User: The target is a DUF4240 domain-containing protein. Its sequence: MWQLVEEAAAGAAGVEEQAKRLTELLTARTPEEVVEFARLFDEQLARANRWDLWAAAYVALGGCSDDGFDYFRSWLISLGRKAFEVALADPDALAGLGYDDEDFGDGEWLLHAAGHAYEQLTGQALPPTQTRPADTSGEPFDEDDWDGLVEQFPRLAARFDLS
The binder starts as this nanobody: DVQLVESGGGLVQPGGSLRLSCAYSGSGLYFRSVDWYRQAPGKERELVAGIRFRQGGKADSTNYADSVKGRFTISRDSAKNTVYLQMNSLKPEDTAVYYCNAQVRRGGKLYDYWGQGTQVTVSS

Computed backbone of the complex, before any changes:
Amino acid sequence: MWQLVEEAAAGAAGVEEQAKRLTELLTARTPEEVVEFARLFDEQLARANRWDLWAAAYVALGGCSDDGFDYFRSWLISLGRKAFEVALADPDALAGLGYDDEDFGDGEWLLHAAGHAYEQLTGQALPPTQTRPADTSGEPFDEDDWDGLVEQFPRLAARFDLS
Amino acid sequence: DVQLVESGGGLVQPGGSLRLSCAYSGSGLYFRSVDWYRQAPGKERELVAGIRFRQGGKADSTNYADSVKGRFTISRDSAKNTVYLQMNSLKPEDTAVYYCNAQVRRGGKLYDYWGQGTQVTVSS
């Protein structure tokens, strides 16, 4: 999984171009390999399904809906394995990573790459890898306590000029 | 870009029912709430009902103006990005243009966005 994500990122102008390249790489694989890629991708999305990461995305984006958090987690994967693991270890450390601010959390296109490739290969929708969504782990944050959230993520607040 | 499109207004007899829809768009944006307002001829715009969006599958919270409690129900279908106002036991006093309002957090601030409105007329 990570090899293909990182290969698709090489020379890409942003996540949209990376997603198109990833779809192309996956279309060169068997349908079974695409299904396995999607399973591994979903495992990484599940690892990042945490309230502390959602709070960091909420601060950096100035608000982050359920859909916005899906896009943000996909975007974390788009940055590659090293960057992904940095964010999981310390969400505020995202402020130190080398992405364009305009691209932050903008991972929607990448979510669909395996589905597009599978449909091109088989004419069918990609089978679901899980039967139900897992609950977000950790302690929910107060969506109305903007000032408290900004204080919790001082490096992100500084990078996105929030204080 | 945030867009709000109301539908479902019309002419109805007293005691009748209507269901208004507010389709909202703005991929990935944080919608704090979607509210229904109304404005009758010669009157100021007033809140009718509101729904506060909750994250992570938590139950949304709702509030109602006293004049509509027990008759109107606000609900959300998040899969369709739509908020509904079910209006039962309609009275001539409910005649107004109904507006959808969304509060969206951007850069730490809440901004109001308004739809164009839909006419509801309750008349014999």

Advisor: Everything said here about structure and binding comes from computation; nothing has been measured.

User: Take the starting nanobody as the parent sequence, numbering each chain sequentially. How's predicted binding affected by R106F?

Advisor: R106 sits in CDR3, and the swap trades a long, positively charged side chain for an aromatic one. What R106 touches is unclear, because the parent's predicted placement on the target isn't reliable. Predicted effect: negative, so the parent stays. F106 has no dependable placement either, so the contacts can't explain the result. One possible reason is the lost positive charge, since the target has many acidic residues.

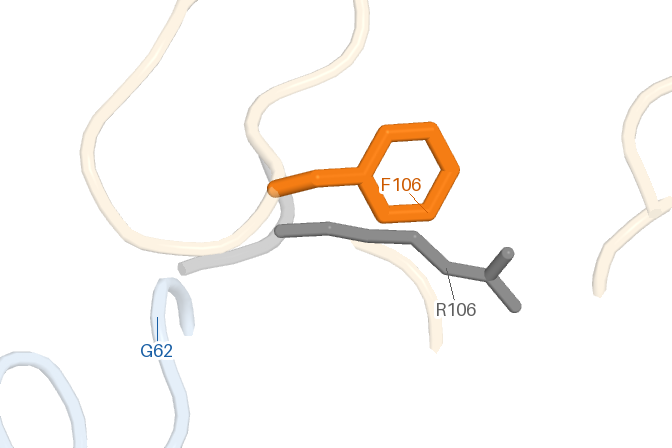
Close-up of R106F, with the old side chain in gray, the new one in orange and the target's G62 in blue. Here and below, any dashes link polar atoms that lie close in one sampled model; the text follows the consensus of the predictions, so the two can differ.

User: With respect to the target, would you kindly let me know whether the Y30R/G57S variant is predicted to be an improvement on the parent sequence?

Advisor: Y30 is in CDR1 and G57 in CDR2. The first swap replaces an aromatic ring with a charged chain, and the second adds a small polar group to a glycine. Neither old residue has contacts that can be trusted yet. The prediction is no, a step backward, and the parent is unchanged. The new pose is just as uncertain, so there is no contact-based reason to offer, and the two swaps can't be told apart.

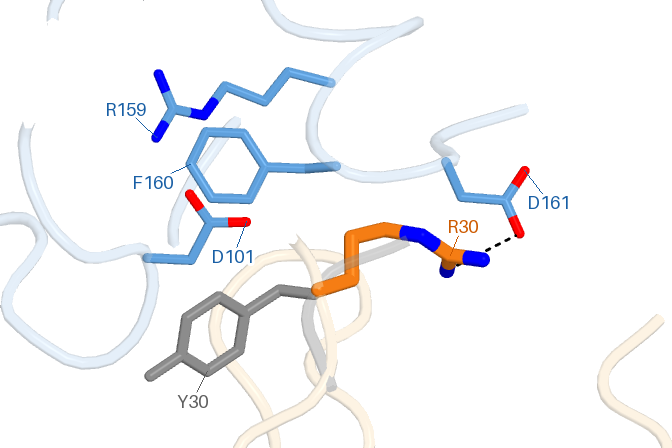
Close-up of Y30R, with the old binder laid onto the new pose and the target's D101, R159, F160 and D161 drawn.

User: Would the G28R variant be expected to bind the target better or worse than the parent sequence?

Advisor: G28 is in CDR1 and has no side chain to offer; its surroundings in the parent are unresolved. The variant is predicted to bind far better, and it becomes the new parent. R28 now forms a salt bridge with the target's D106, in a complex that is predicted with more certainty. The likely reason is charge: a positive side chain meets a negative one where glycine had nothing to give.

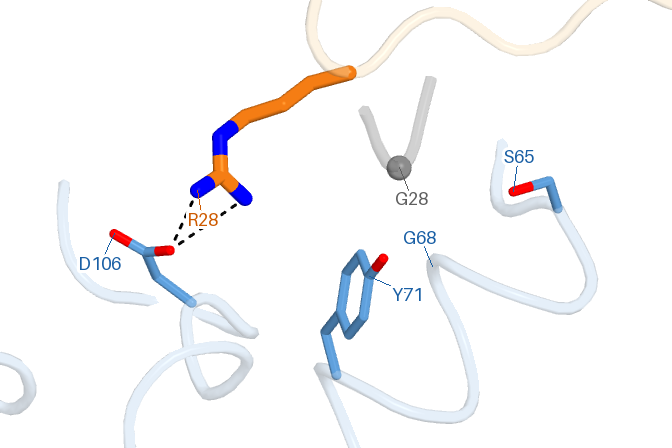
Close-up of G28R, with the target's S65, G68, Y71 and D106.

User: How's predicted binding affected by R52Y/G108L, made in that new parent?

Advisor: R52, in CDR2, forms salt bridges with the target's E143 and D144. G108, in CDR3, only grazes W146. Predicted effect: strongly negative, so the G28R parent stays. With both swaps in place, neither Y52 nor L108 has a trustworthy position. Tyrosine can't replace arginine's charge beside two acids, which may be part of the loss, but the swaps came together and the blame can't be divided.

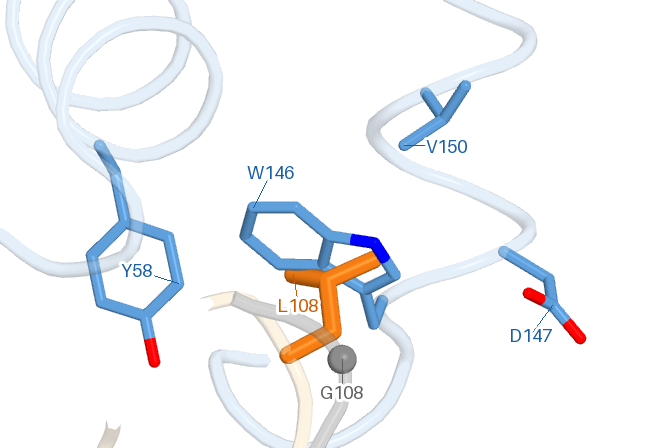
Close-up of G108L, with the variant laid onto the earlier design's pose and the target's Y58, W146, D147 and V150 drawn.

User: With respect to the target, would you kindly let me know whether the G107R variant is predicted to be an improvement on the parent sequence?

Advisor: G107 is in CDR3, where its backbone hydrogen-bonds to the backbone of G62, in a target loop. The prediction is no, a large step backward; the parent holds. The model no longer settles on a definite pose, so R107 can't be assigned any contacts. A plausible reading is size: a bulky side chain may not fit where two glycines meet backbone to backbone.

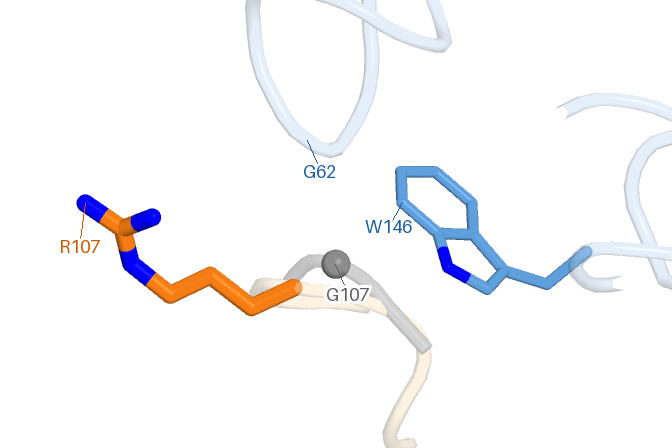
Close-up of G107R, with the variant laid onto the earlier design's pose and the target's G62 and W146 drawn.

User: Would the R32F variant be expected to bind the target better or worse than the parent sequence?

Advisor: R32, in CDR1, makes a salt bridge with the target's D144. The variant is predicted to bind far worse than the parent, which is kept. F32 ends up without a reliable set of contacts. Phenylalanine has neither charge nor polarity to offer an aspartate, so the lost salt bridge probably matters here.

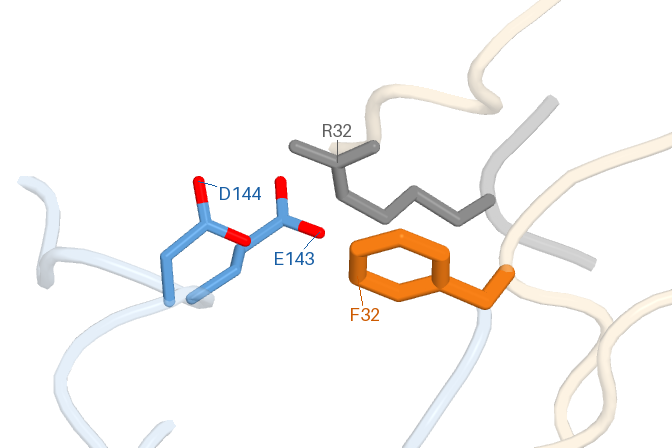
Close-up of R32F, with the target's E143 and D144.

User: How's predicted binding affected by Q55L?

Advisor: Q55 is in CDR2. It lies against two helix tryptophans of the target, W51 and W54, and its side chain hydrogen-bonds to the backbone of C64. Predicted effect: positive, a plain gain, and Q55L joins G28R in the parent. L55 keeps both tryptophans and adds contact with S65 and F141, while R28 also comes to rest against D106. The hydrogen bond to C64 goes. The likely trade is one polar contact for a better match between a greasy side chain and aromatic neighbors.

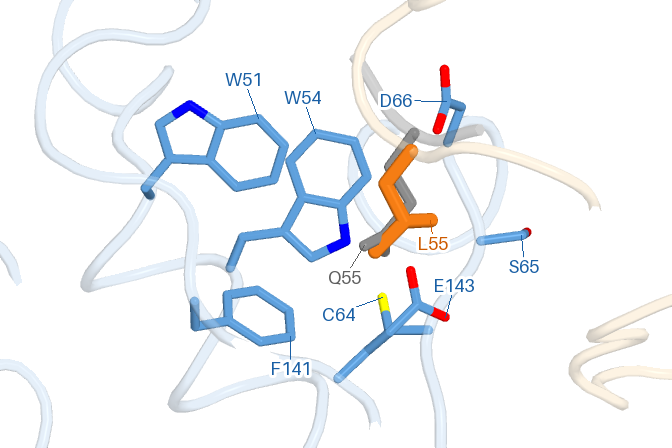
Close-up of Q55L, with the target's W51, W54, C64, S65, D66, F141 and E143.

User: With respect to the target, would you kindly let me know whether the G56L/G108P variant is predicted to be an improvement on the parent sequence?

Advisor: G56, in CDR2, hydrogen-bonds through its backbone to the target's D66. G108, in CDR3, has only slight contact with W146. The prediction is yes, a plain improvement, and both swaps are carried forward. L56 keeps the backbone bond to D66 and now also covers W51 and W54; P108 sits more fully against W146. S27 and R28 gain hydrogen bonds to the S65 and D67 area, though Y30 loses its contacts with C64 and S65. Added nonpolar surface against tryptophans is a reasonable explanation, but the pair was tried together, so neither swap earns the credit alone.

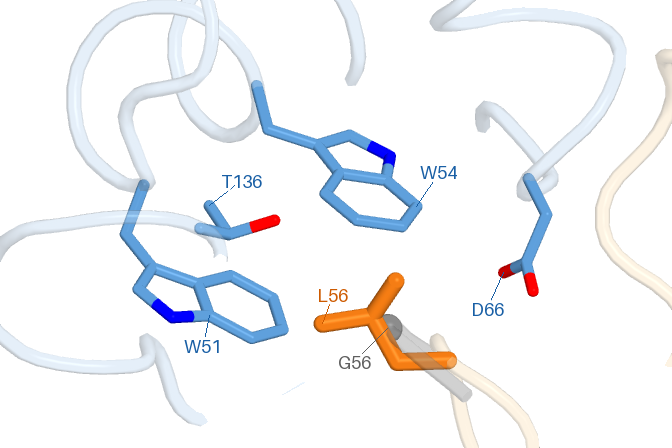
Close-up of G56L, with the target's W51, W54, D66 and T136.

User: Would the R54A variant be expected to bind the target better or worse than the parent sequence?

Advisor: R54, in CDR2, comes only lightly against the target's E143, so it looks expendable. Even so, the variant is predicted to bind far worse, and the parent stays. A54 has no lasting contact with the target. Nearby, L55 loses S65 and its backbone hydrogen bond to E143, while R105 picks up a salt bridge with D144. Removing a positive charge near E143 and D144 may hurt, but these contacts don't fully account for so large a drop.

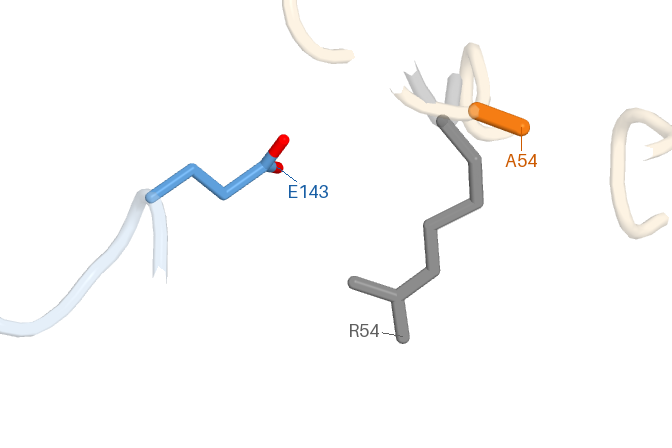
Close-up of R54A, with the target's E143.

User: How's predicted binding affected by R105N?

Advisor: R105, in CDR3, hydrogen-bonds to the target's Y58 and lies along Y58, G62, G63 and W146. Predicted effect: strongly negative, so R105 stays in the parent. The modelled complex loses its definition, and N105 can't be credited with any contact. Asparagine is polar but much shorter and uncharged, so it probably can't cover the same surface.

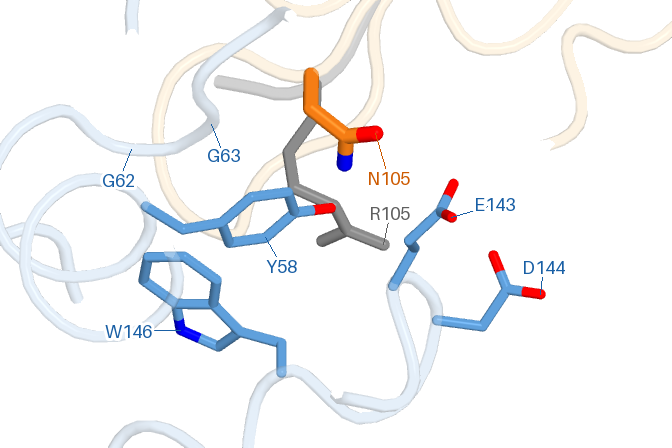
Close-up of R105N, with the variant laid onto the earlier design's pose and the target's Y58, G62, G63, E143, D144 and W146 drawn.

User: With respect to the target, would you kindly let me know whether the G107I/P108L variant is predicted to be an improvement on the parent sequence?

Advisor: These are CDR3 neighbors: G107 pairs backbone to backbone with the target's G62, and P108 rests on W146. The prediction is no, a large step backward, and the parent is unchanged. Neither I107 nor L108 lands in a position worth trusting. Bulk at 107 is a likely problem, as it may have been with arginine there, but the swap at 108 could contribute too.

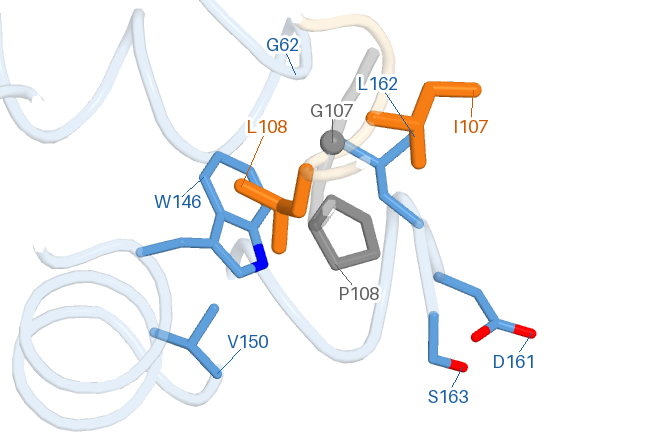
Close-up of G107I and P108L, with the variant laid onto the earlier design's pose and the target's G62, W146, V150, D161, L162 and S163 drawn.

User: Would the R28Y/Y30Q variant be expected to bind the target better or worse than the parent sequence?

Advisor: Both are in CDR1. R28 hydrogen-bonds to S65 through its backbone, lies on Y71 and forms salt bridges with D106 and E108. Y30 touches Y58, G63 and E143, and hydrogen-bonds to E143. The variant is predicted to bind worse, so the parent remains. Y28 keeps S65 and Y71 but loses both salt bridges. Q30 keeps its hydrogen bond to E143 and its contact with Y58 and G63, while R105 loses its hold on G62, G63 and W146. The missing charge at 28 is a likely factor, though the double swap doesn't isolate it.

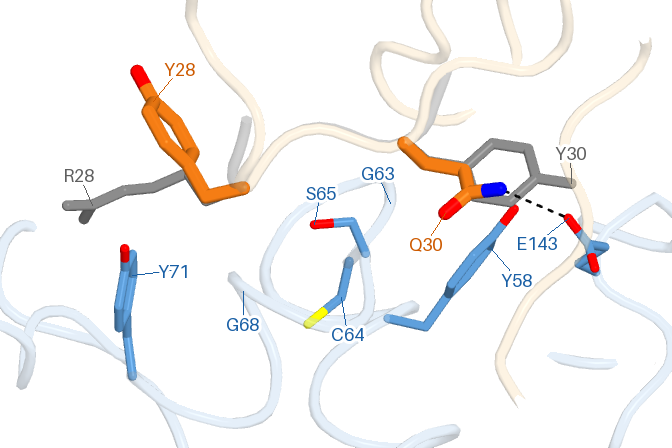
Close-up of R28Y and Y30Q, with the target's Y58, G63, C64, S65, G68, Y71 and E143.

User: How's predicted binding affected by L56E/R105F?

Advisor: L56 covers W51 and W54, with its backbone bonded to D66. R105 hydrogen-bonds to Y58 and spreads over Y58, G62, G63 and W146. Predicted effect: strongly negative; the parent stands. Neither E56 nor F105 has a dependable place in the new model. A negative charge at 56, close to D66 and facing tryptophans, looks unfavorable, but the change at 105 may be just as costly.

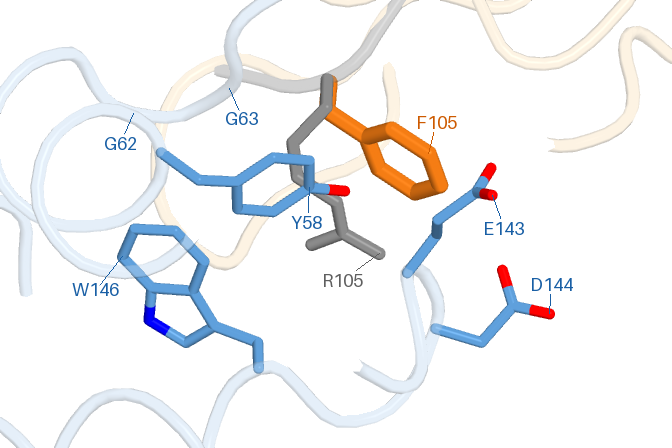
Close-up of R105F, with the variant laid onto the earlier design's pose and the target's Y58, G62, G63, E143, D144 and W146 drawn.

User: With respect to the target, would you kindly let me know whether the Y30W variant is predicted to be an improvement on the parent sequence?

Advisor: Y30 still touches Y58, G63 and E143 and hydrogen-bonds to E143. The swap keeps an aromatic ring but makes it larger. The prediction is no, a large step backward, and Y30 stays. W30 holds all three neighbors and adds S65, yet the hydrogen bond to E143 is gone, as is the one from S27 to D67. Losing those polar links probably outweighs the extra surface.

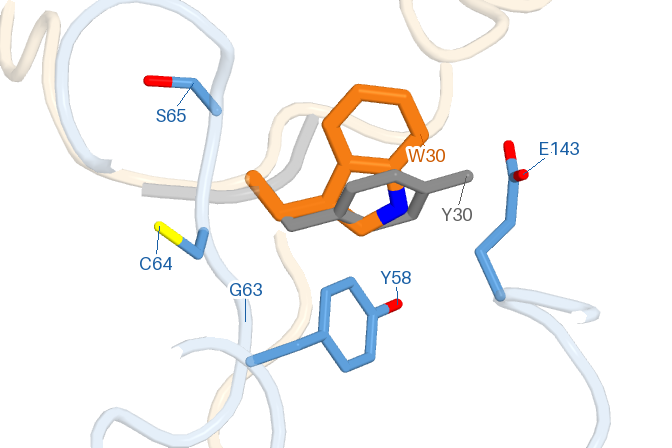
Close-up of Y30W, with the target's Y58, G63, C64, S65 and E143.

User: Would the R105N/P108I variant be expected to bind the target better or worse than the parent sequence?

Advisor: R105 has the contacts already described, around Y58 and W146, and P108 also rests on W146. The variant is predicted to bind far worse, leaving the parent in place. No reliable contacts can be read for N105 or I108. R105N did as badly on its own, so the shorter, uncharged side chain may be enough to explain this; what isoleucine adds is unknown.

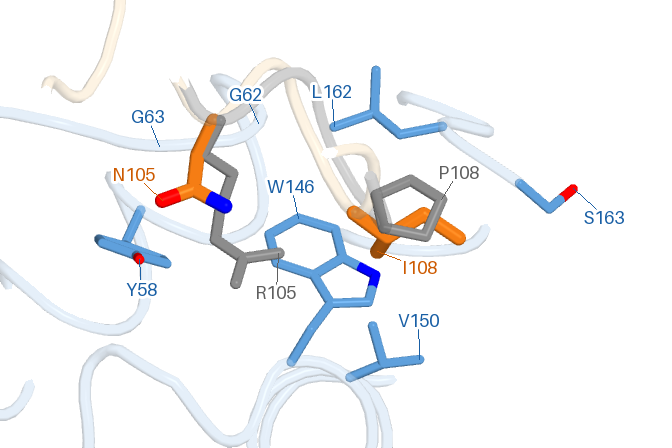
Close-up of R105N and P108I, with the variant laid onto the earlier design's pose and the target's Y58, G62, G63, W146, V150, L162 and S163 drawn.

User: How's predicted binding affected by R32Y/G57S?

Advisor: R32, in CDR1, forms a salt bridge with D144, and G57, in CDR2, has no lasting contact. Predicted effect: positive, a plain gain, so both swaps enter the parent. Y32 now makes only slight contact with D144, and S57 just reaches D66. S27 gains contact with D67, but R105 lets go of G63 and W146. On balance these contacts don't explain the gain, and nothing separates the two swaps.

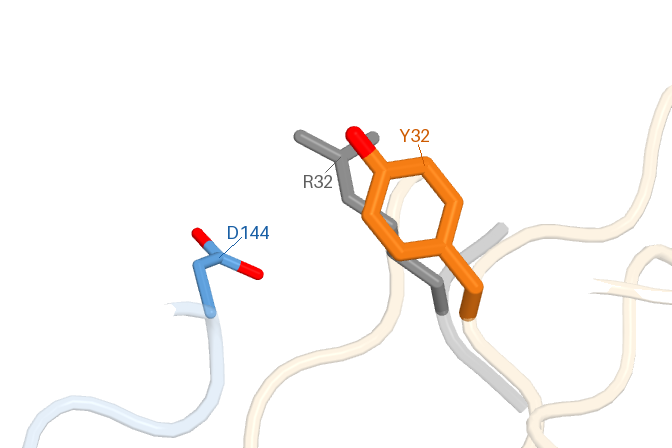
Close-up of R32Y, with the target's D144.

User: Which sequence is the overall best, then?

Advisor: The one carrying G28R, R32Y, Q55L, G56L, G57S and G108P, predicted to bind far better than the starting nanobody, with a confidently modelled interface: DVQLVESGGGLVQPGGSLRLSCAYSGSRLYFYSVDWYRQAPGKERELVAGIRFRLLSKADSTNYADSVKGRFTISRDSAKNTVYLQMNSLKPEDTAVYYCNAQVRRGPKLYDYWGQGTQVTVSS

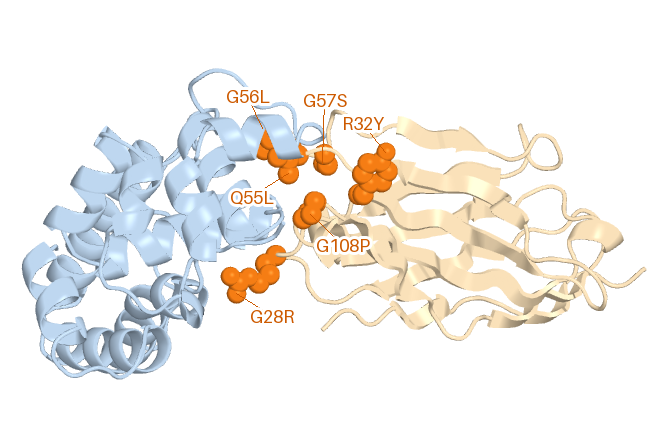
The whole final complex, with the target in pale blue, the binder in pale orange and the side chains that differ from the start as orange spheres.

User: So what does this target want from a binder?

Advisor: The predictions favor a greasy center ringed by positive charge. At 55, leucine suits W51, W54 and F141. Leucine at 56 looks good for the same tryptophans, though it arrived alongside G108P.

Around that center, the target's acids favor arginine. R28 pairs with D106 and gave a large gain by itself. R54 faces D144 in the final model, and cutting it to alanine was costly. R52 also pairs with D144, but its only swap came with another. R105 needs its length and polarity for Y58: asparagine alone failed badly there.

Position 32 is less clear. Phenylalanine was far worse in an early parent, yet tyrosine was accepted later, together with G57S. Y30 should stay tyrosine, which offers both a ring and a hydrogen bond to E143; tryptophan lost that bond.

Keep G107 small, since its backbone meets G62 and arginine there was predicted to be very harmful. Proline at 108 fits against W146, while leucine and isoleucine appeared only in poor combinations, so their own effects remain open.

What to avoid, then, is bulk at 107, lost positive charge at 28 or 54, a shortened side chain at 105 and, more tentatively, a negative charge at 56.